Scientist: A lysine on one helix of peptidyl-tRNA hydrolase, our target, meets two aspartates and a phenylalanine of the starting nanobody. Numbering runs sequentially along each chain.

The target is: MNTKQVIVMRTDTDPPMRKGKMIAQGAHASIAFLARQAGKGRLDLTPAQAHWMKSSFAKICLRVDSESDLMALYGQAKAAGLEVHLITDSGKTEFKEPTRTCLAIGPDEVAKIDAITGHLKLL

The starting binder is: QLQLVESGGGLVQAGGSLRLSCTASGSTETEGWFRQGPGKEREFVAYIFVSDGSFYYADSVKGRFTISRDNAKNTLYLQMNSLKSEDTAVYYCAADMRPMGKLQDVWGKGTRVTVSS

The two are predicted to dock like this:
């Protein structure tokens, strides 16, 4: 079993996100599958999530250049039954309005994630 | 205890219309319609973010389908117009709890739509 998590970052926002902003948004996306369980007092991991946590811990950063492409990936991951978490910045600091900035897919089996994201460019 | 109940599927002639409904029993963050055609993988159709009302459609249905929500009834709708044979599928309603909640994805049982030519 090979596993990874993918983070898909928009590079077309206005203003462009600075490096620190991208890192913070990506970190939010990456941890979300755990954070959604915080109120339970325990973690219930799928076999693929547990494997990822114990092995490579790989996170692959990819890019898209439109909100439309980001939202299409979100829908595709949902439809495939994959863990997916979309990050919306509130728009109170750098952006004029709430802005979808990135998403994370997985952790899961590489083949399942590649079916959706394998054509995307590295960030 | 989020539960989703779909209705409105059926047999319809090509060019016709149907309206699907989905009633949620609790609070949601994202609600959407997905479909699975014969021999095909499940795909998204449309979804709406409850907090700000933004919505998104798959390219294959844009201009023909309309997603909407009645907040008072906690009910999601999909108005399907100009139906084509390739729209034949089981249609699912799906919803998300808040990101920090217990439930991530809740799916309805599905409602069958058959478009005859």
């Amino acid at each position: 079993m090979n596993t990874k998590q993918v983070i898909v970052m928009r590079t077309d926002t206005d203003p462009p996100m600075r490096k620190g902003k991208m890192i913070a948004q990506g970190a939010h996306a990456s941890i979300a599958f755990l954070a959604r369980q915080a109120g339970k007092g325990r973690l219930d991991l799928t076999p693929a999530q547990a494997h990822w946590m114990k092995s490579s811990f790989a996170k692959i950063c990819l890019r898209v250049d439109s909100e439309s492409d980001l939202m299409a990936l979100y829908g595709q991951a949902k439809a495939a039954g994959l863990e997916v978490h979309l990050i919306t910045d509130s728009g109170k600091t750098e952006f004029k309005e709430p802005t979808r900035t990135c998403l994370a897919i997985g952790p899961d089996e590489v083949a399942k994630i590649d079916a959706i994201t394998g054509h995307l460019k590295l960030l | 205890q989020l539960q989703l109940v779909e209705s409105g599927g059926g047999l319809v002639q090509a060019g016709g219309s149907l309206r699907l409904s989905c009633t949620a029993s609790g609070s949601t963050e994202t609600e959407g319609w997905f479909r699975q055609g014969p021999g095909k993988e499940r795909e998204f159709v449309a979804y709406i973010f409850v907090s700000d009302g933004s919505f998104y459609y798959a390219d294959s249905v844009k201009g023909r389908f309309t997603i909407s929500r009645d907040n008072a009834k906690n009910t999601l709708y999909l108005q399907m117009n100009s139906l084509k044979s390739e729209d034949t599928a089981v249609y699912y309603c799906a919803a998300d709890m808040r990101p920090m909640g217990k439930l991530q994805d809740v799916w309805g049982k599905g409602t069958r739509v058959t478009v005859s030519s």

What surrounds that lysine?

Colleague: That is target Lys78, paired with binder Asp96 and Asp105 and covered by binder Phe34. The binder's Phe44, Tyr47, Phe49 and Tyr56 line the same helix, while its Asp52 and Ser54 hold target Arg100 on a strand. All structures and effects of substitutions here are computed predictions, not measurements.

Scientist: Taking that design as the baseline, does binder Lys102 to Trp help or hurt binding?

Colleague: Neither, in the prediction. Lysine grazes target Arg36 and Lys40, whereas tryptophan rests against Arg36 and Ala38. Binder Asp105 loses its packing against target Lys78, which may offset that gain.

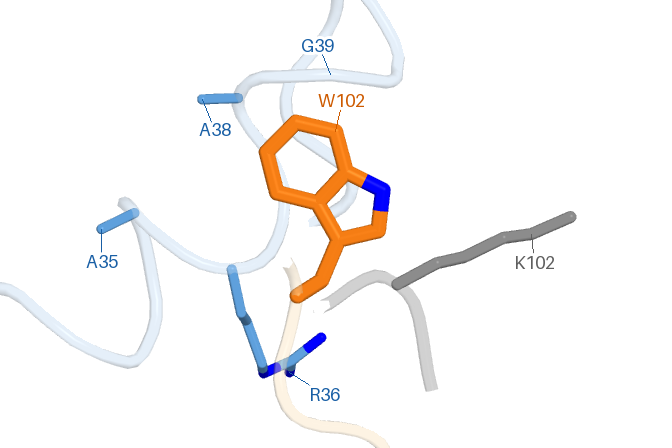
Binder Lys102 (old side chain, gray) to Trp (new, orange) is shown near target Arg36 and Ala38 (blue). Throughout, dashed lines are the polar contacts of just the one model drawn; a bond that most other predictions lack is treated as absent in the text.

Scientist: Judge binder Ser54 to Asp: does binding drop?

Colleague: Yes, predicted binding drops sharply. Serine hydrogen-bonds to target Arg100, and with aspartate the binder has no reliable placement. Binder Asp52 already pairs with that arginine, so a second acid may crowd like charges together.

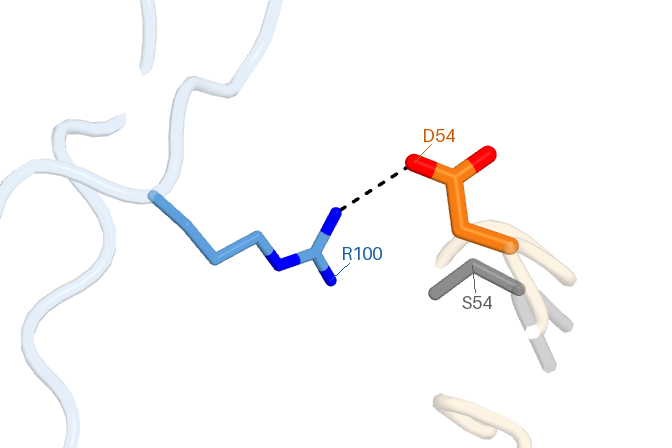
Binder Ser54 to Asp is shown with target Arg100.

Scientist: True or false: binder Ser54 to Asp plus Asp105 to Gly would favor binding.

Colleague: False; the pair is predicted to disfavor it strongly. It replaces partners of both target Arg100 and Lys78, and the pose becomes uncertain. Binder Asp54 alone is already damaging, so the glycine's share is unknown.

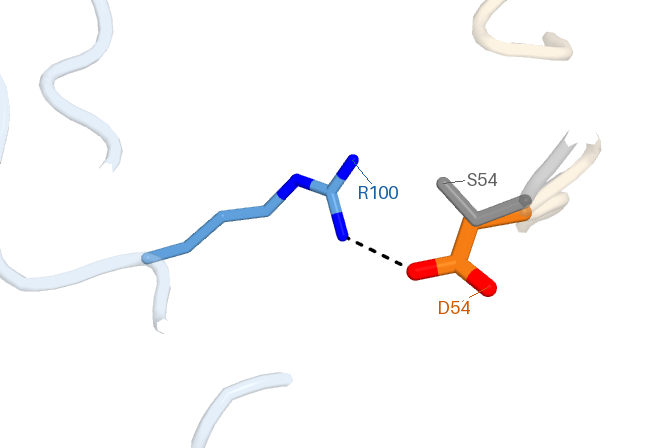
Binder Ser54 to Asp appears beside target Arg100.

Scientist: What do binder Met100 to Asp and Lys102 to Glu do to affinity?

Colleague: They raise predicted affinity, and both enter the baseline. Where lysine only brushed target Arg36 and Lys40, glutamate forms salt bridges with both and lies against Gln37 and Lys40. Binder position 100 has no stable contact before or after. Matching a positive patch plausibly helps, but neither substitution is tested alone.

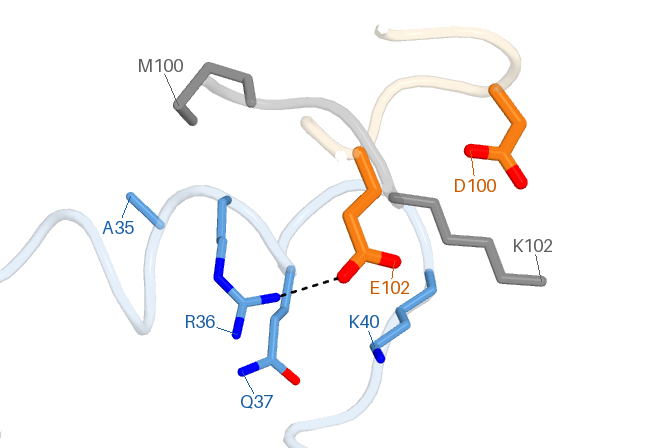
Binder Lys102 to Glu and Met100 to Asp are shown with target Arg36, Gln37 and Lys40.

Scientist: Does binder Leu103 to Tyr help or hurt?

Colleague: It hurts predicted binding badly. Tyrosine settles against target Arg36, which leucine hardly reached, but binder Glu102 loses its salt bridge to that arginine and its contact with target Gln37. The ring may be competing with the glutamate.

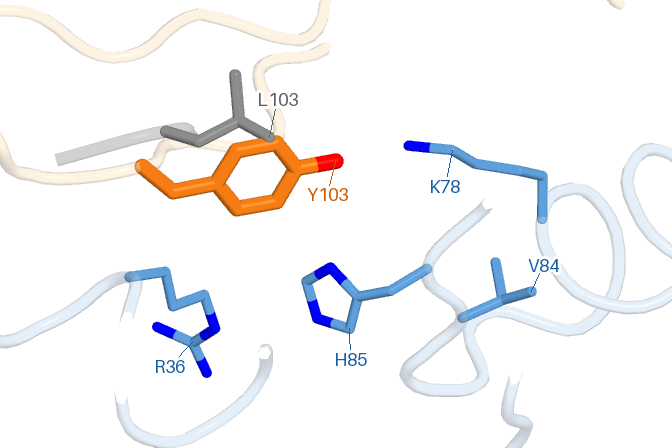
Binder Leu103 to Tyr is shown among target Arg36, Lys78 and His85.

Scientist: Does binding drop with binder Phe55 to Thr and Leu103 to Tyr together?

Colleague: Yes, modelled binding falls steeply. Binder position 55 makes no lasting contact either way. The tyrosine lies against target Arg36 and His85, hydrogen-bonds to Lys78 and makes a backbone hydrogen bond with Arg36. Yet binder Glu102 loses the same contacts again, and binder Phe44 leaves target Ala72. Those losses may outweigh the gains.

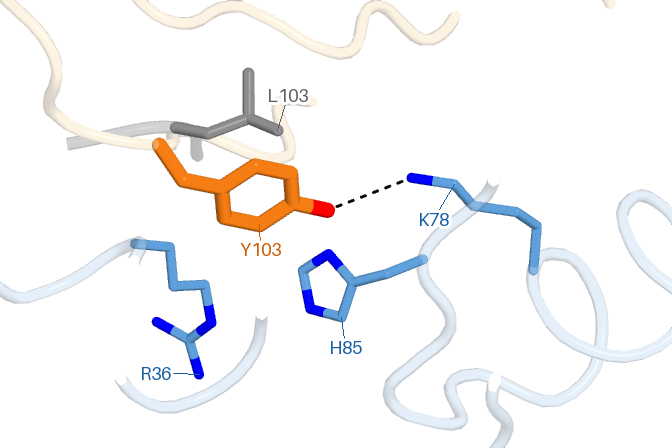
Binder Leu103 to Tyr appears with target Arg36, Lys78 and His85.

Scientist: True or false: binder Thr30 to Leu with Asp100 to Asn would favor binding.

Colleague: False; predicted binding is far weaker, with no dependable pose. In the baseline, the threonine sits against target Tyr74, where leucine may be too bulky. The aspartate has no steady contact, though losing its charge could also matter.

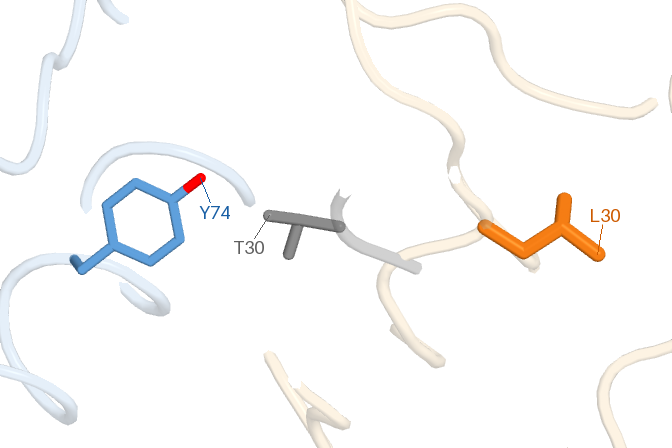
Binder Thr30 to Leu is overlaid on the baseline pose beside target Tyr74.

Scientist: What do binder Thr30 to Lys and Tyr56 to Lys do to affinity?

Colleague: They greatly reduce expected affinity and leave the pose unresolved. The threonine touches target Tyr74, while the tyrosine hydrogen-bonds to target Glu67 and covers Met71. Lysine could complement Glu67 in charge but probably replaces a ring poorly. Either substitution could be responsible.

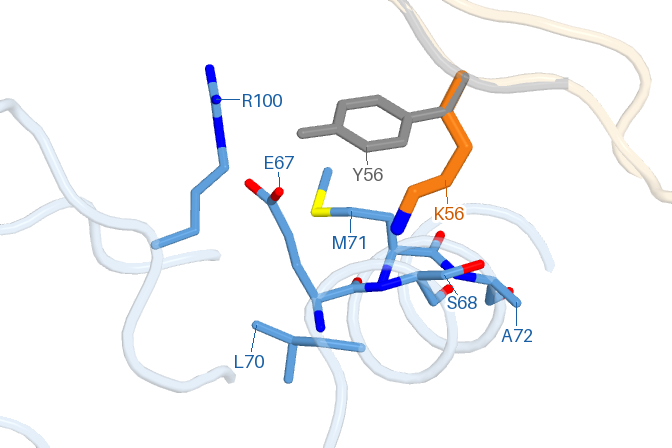
Binder Tyr56 to Lys is overlaid on the baseline pose near target Glu67 and Met71.

Scientist: Do binder Tyr56 to Arg and Glu102 to Trp help or hurt?

Colleague: They hurt severely in the prediction, and no convincing complex forms. The binder gives up both a ring on target Met71 and the acid that pairs with target Arg36 and Lys40, so the costs cannot be separated.

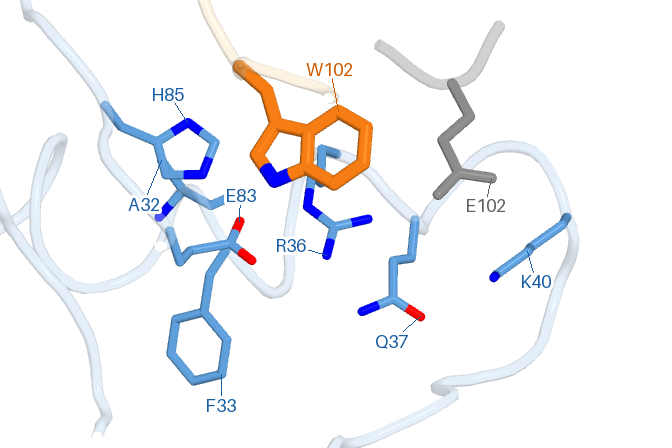
Binder Glu102 to Trp is overlaid on the baseline pose near target Arg36, Gln37 and Lys40.

Scientist: Judge binder Ser54 to Glu: does binding drop?

Colleague: Yes, computed binding drops a long way. Serine's hydrogen bond to target Arg100 gives way to a glancing touch. Both acids fare poorly here, suggesting that a small, neutral hydroxyl suits the spot better than another charge.

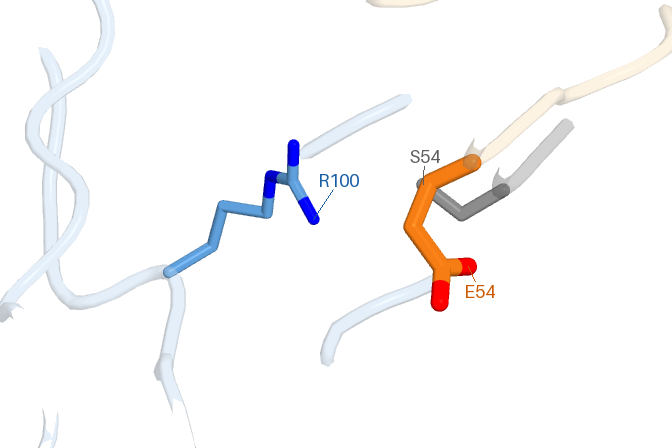
Binder Ser54 to Glu is shown with target Arg100.

Scientist: True or false: binder Thr30 to Ile would favor binding.

Colleague: False; it strongly disfavors predicted binding, and the placement becomes unreliable. Isoleucine keeps threonine's branching but swaps its hydroxyl for a larger hydrocarbon group. The position against target Tyr74 may need small size, polarity or both.

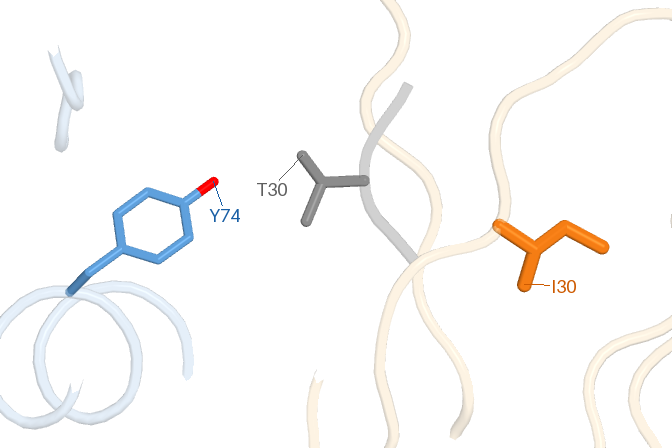
Binder Thr30 to Ile is overlaid on the baseline pose beside target Tyr74.

Scientist: What does binder Asp105 to Arg do to affinity?

Colleague: It sharply reduces predicted affinity, leaving no trustworthy pose. Aspartate forms a salt bridge with target Lys78, so reversing the charge probably turns attraction into repulsion.

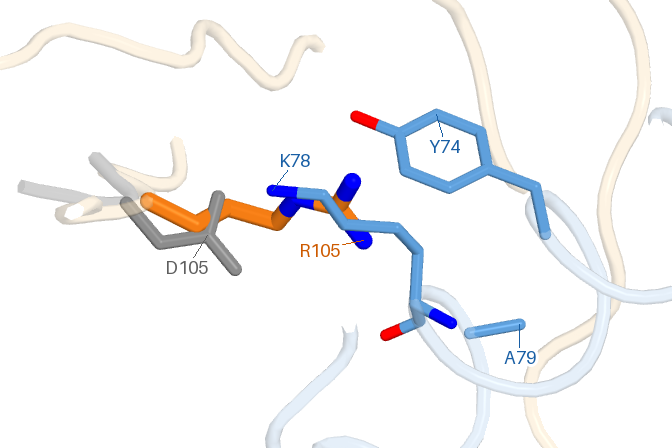
Binder Asp105 to Arg is overlaid on the baseline pose near target Tyr74, Lys78 and Ala79.

Scientist: Does binder Met97 to Tyr help or hurt?

Colleague: Neither, as modelled, so the baseline stays. Neither side chain holds a target contact. Elsewhere, binder Tyr56 gains a hydrogen bond to target Arg100, while binder Glu102 loses its bridge to target Arg36 and its packing on Lys40. These shifts may cancel.

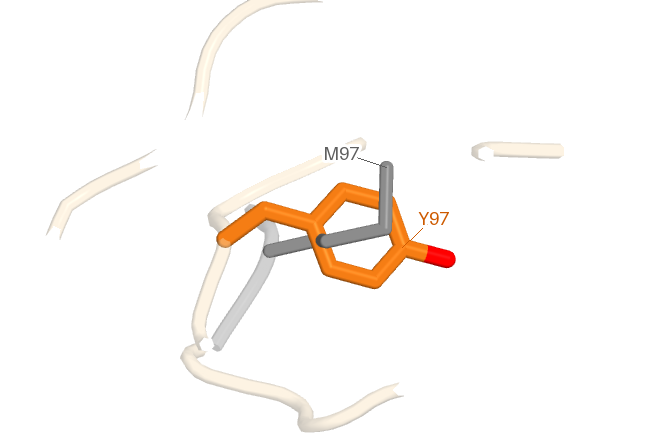
Binder Met97 to Tyr is shown with no target residue close enough to draw.

Scientist: Does binding drop with binder Thr30 to Leu and Tyr56 to Glu together?

Colleague: Yes, predicted binding is far weaker and the pose uncertain. Glutamate removes the ring from target Met71 and may repel target Glu67, while leucine may crowd target Tyr74. The trial does not separate them.

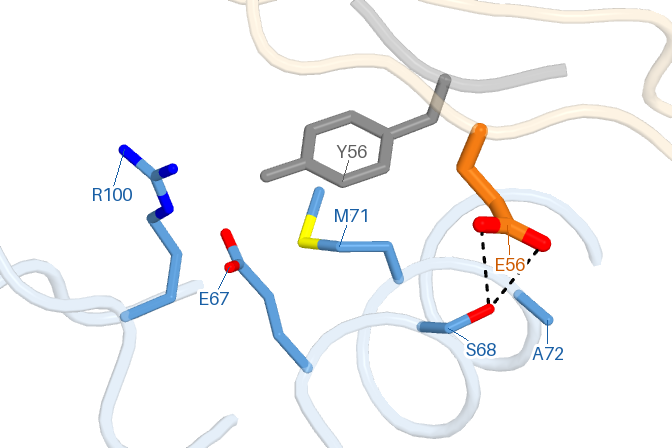
Binder Tyr56 to Glu is shown near target Glu67, Met71 and Arg100.

Scientist: True or false: binder Tyr47 to Asn would favor binding.

Colleague: False; predicted binding holds about steady, and the baseline keeps tyrosine. Its ring covers target Met71 and Tyr74 and it hydrogen-bonds to the Met71 backbone, while asparagine only skims both. Binder Phe44 and Phe49 also lose some packing, and binder Tyr56 gains a hydrogen bond to target Arg100. The contacts do not readily explain this tolerance.

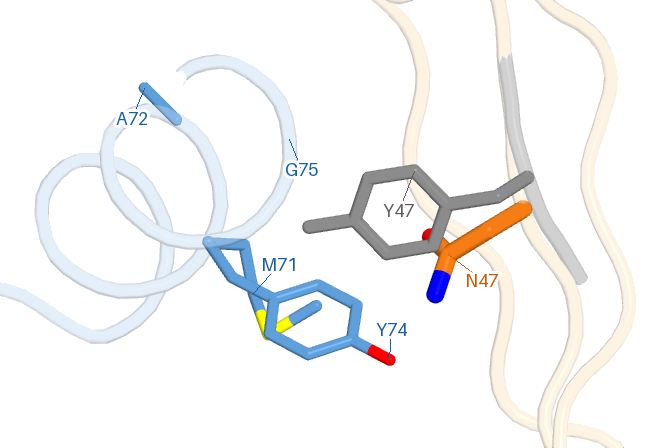
Binder Tyr47 to Asn is shown near target Met71 and Tyr74.

Scientist: What do binder Tyr47 to Met and Tyr56 to Arg do to affinity?

Colleague: They reduce computed affinity greatly, with no settled pose. In the baseline, both rings lie on target Met71. Since binder position 47 tolerates asparagine, suspicion falls on position 56, although it is never changed alone.

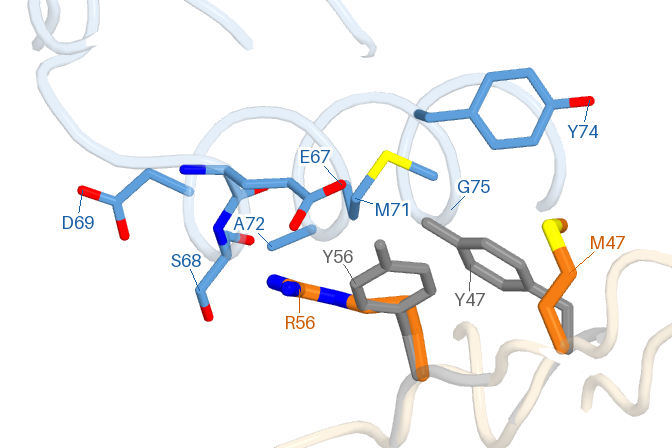
Binder Tyr56 to Arg and Tyr47 to Met are overlaid on the baseline pose near target Glu67, Met71 and Tyr74.

Scientist: Does binder Asp52 to Phe help or hurt?

Colleague: It hurts predicted binding heavily, and the binder cannot be placed with confidence. Phenylalanine cannot keep the salt bridge to target Arg100, which is likely an anchor.

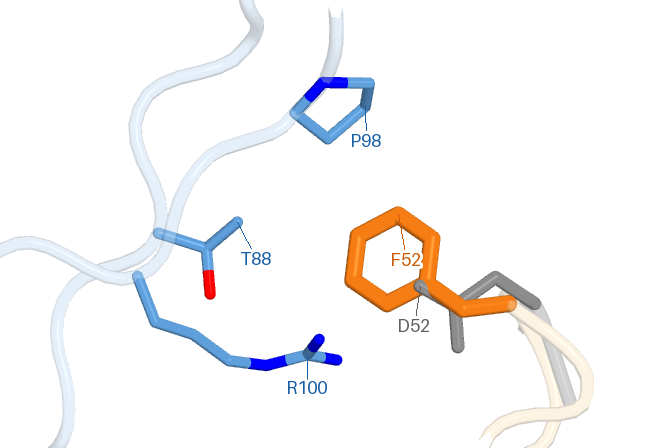
Binder Asp52 to Phe is overlaid on the baseline pose near target Thr88, Pro98 and Arg100.

Scientist: Judge binder Asp96 to Trp: does binding drop?

Colleague: No, predicted binding climbs, and tryptophan joins the baseline. It gives up the salt bridge to target Lys78, but still hydrogen-bonds to Tyr74 and now presses against both. That buried surface may outweigh the lost charge pair. Binder Tyr56 shifts its hydrogen bond from target Glu67 to Arg100, and binder Glu102 loses its bridge to target Arg36 and its contact with Gln37.

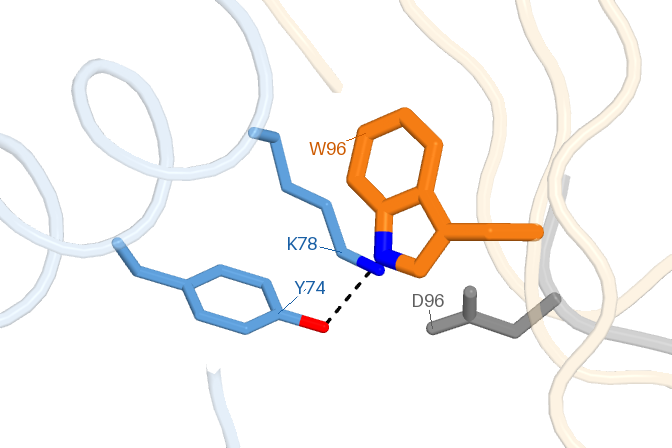
Binder Asp96 to Trp is shown with target Tyr74 and Lys78.

Scientist: True or false: on this baseline, binder Leu103 to Tyr would favor binding.

Colleague: True, by the prediction, and it is kept. Leucine has no steady contact here, whereas tyrosine lies against target Arg36 and His85 and hydrogen-bonds to Lys78. Earlier, this substitution cost binder Glu102 its bridge to target Arg36. With binder Trp96 that bridge is already gone, which may explain the reversal.

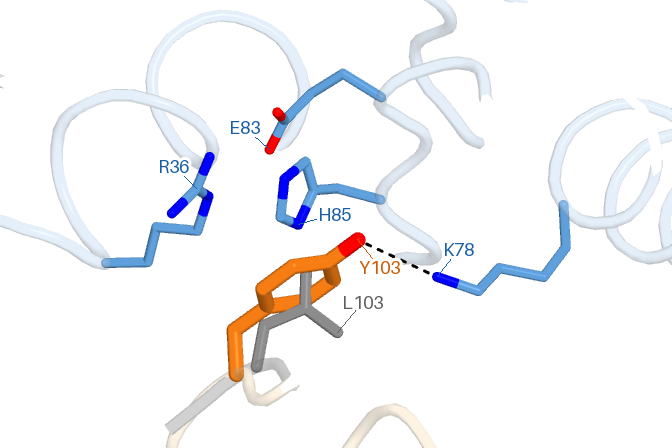
Binder Leu103 to Tyr is shown with target Arg36, Lys78, Glu83 and His85.

Scientist: Which design is best overall?

Colleague: The one carrying Asp96 to Trp, Met100 to Asp, Lys102 to Glu and Leu103 to Tyr. It is predicted to bind far better than the start, with a confidently modelled interface.

Its sequence is: QLQLVESGGGLVQAGGSLRLSCTASGSTETEGWFRQGPGKEREFVAYIFVSDGSFYYADSVKGRFTISRDNAKNTLYLQMNSLKSEDTAVYYCAAWMRPDGEYQDVWGKGTRVTVSS

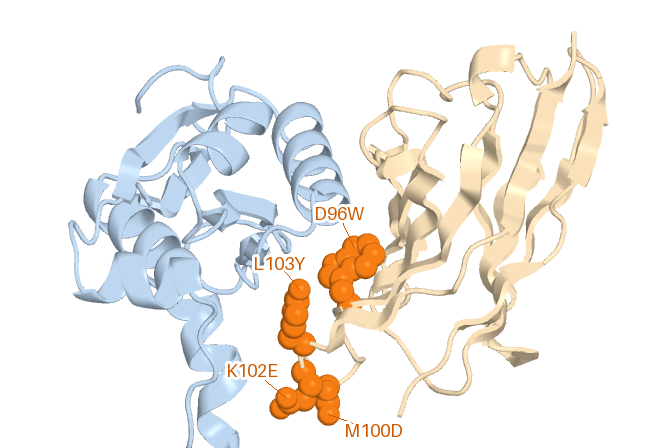
The final complex shows the target in pale blue and the binder in pale orange, with side chains that differ from the start as orange spheres.

Scientist: So what does this target want from a binder?

Colleague: The predictions favor aromatic side chains along its helix, backed by well-placed acids. Target Lys78 is enclosed by binder Phe34, Trp96 and Tyr103 and paired with binder Asp105, though Tyr103 helps only in the trial with Trp96 present. Target Met71 takes the rings of binder Phe49, Tyr56 and the more replaceable Tyr47. Target Arg100 wants an acid at binder position 52, with a small neutral serine at 54.

They also favor keeping binder Thr30 and the combination of Asp100 and Glu102, although none holds a steady contact in the final complex. They argue against acids at binder position 54, larger side chains at 30, a positive charge at 105 and, less certainly, charged replacements at 56.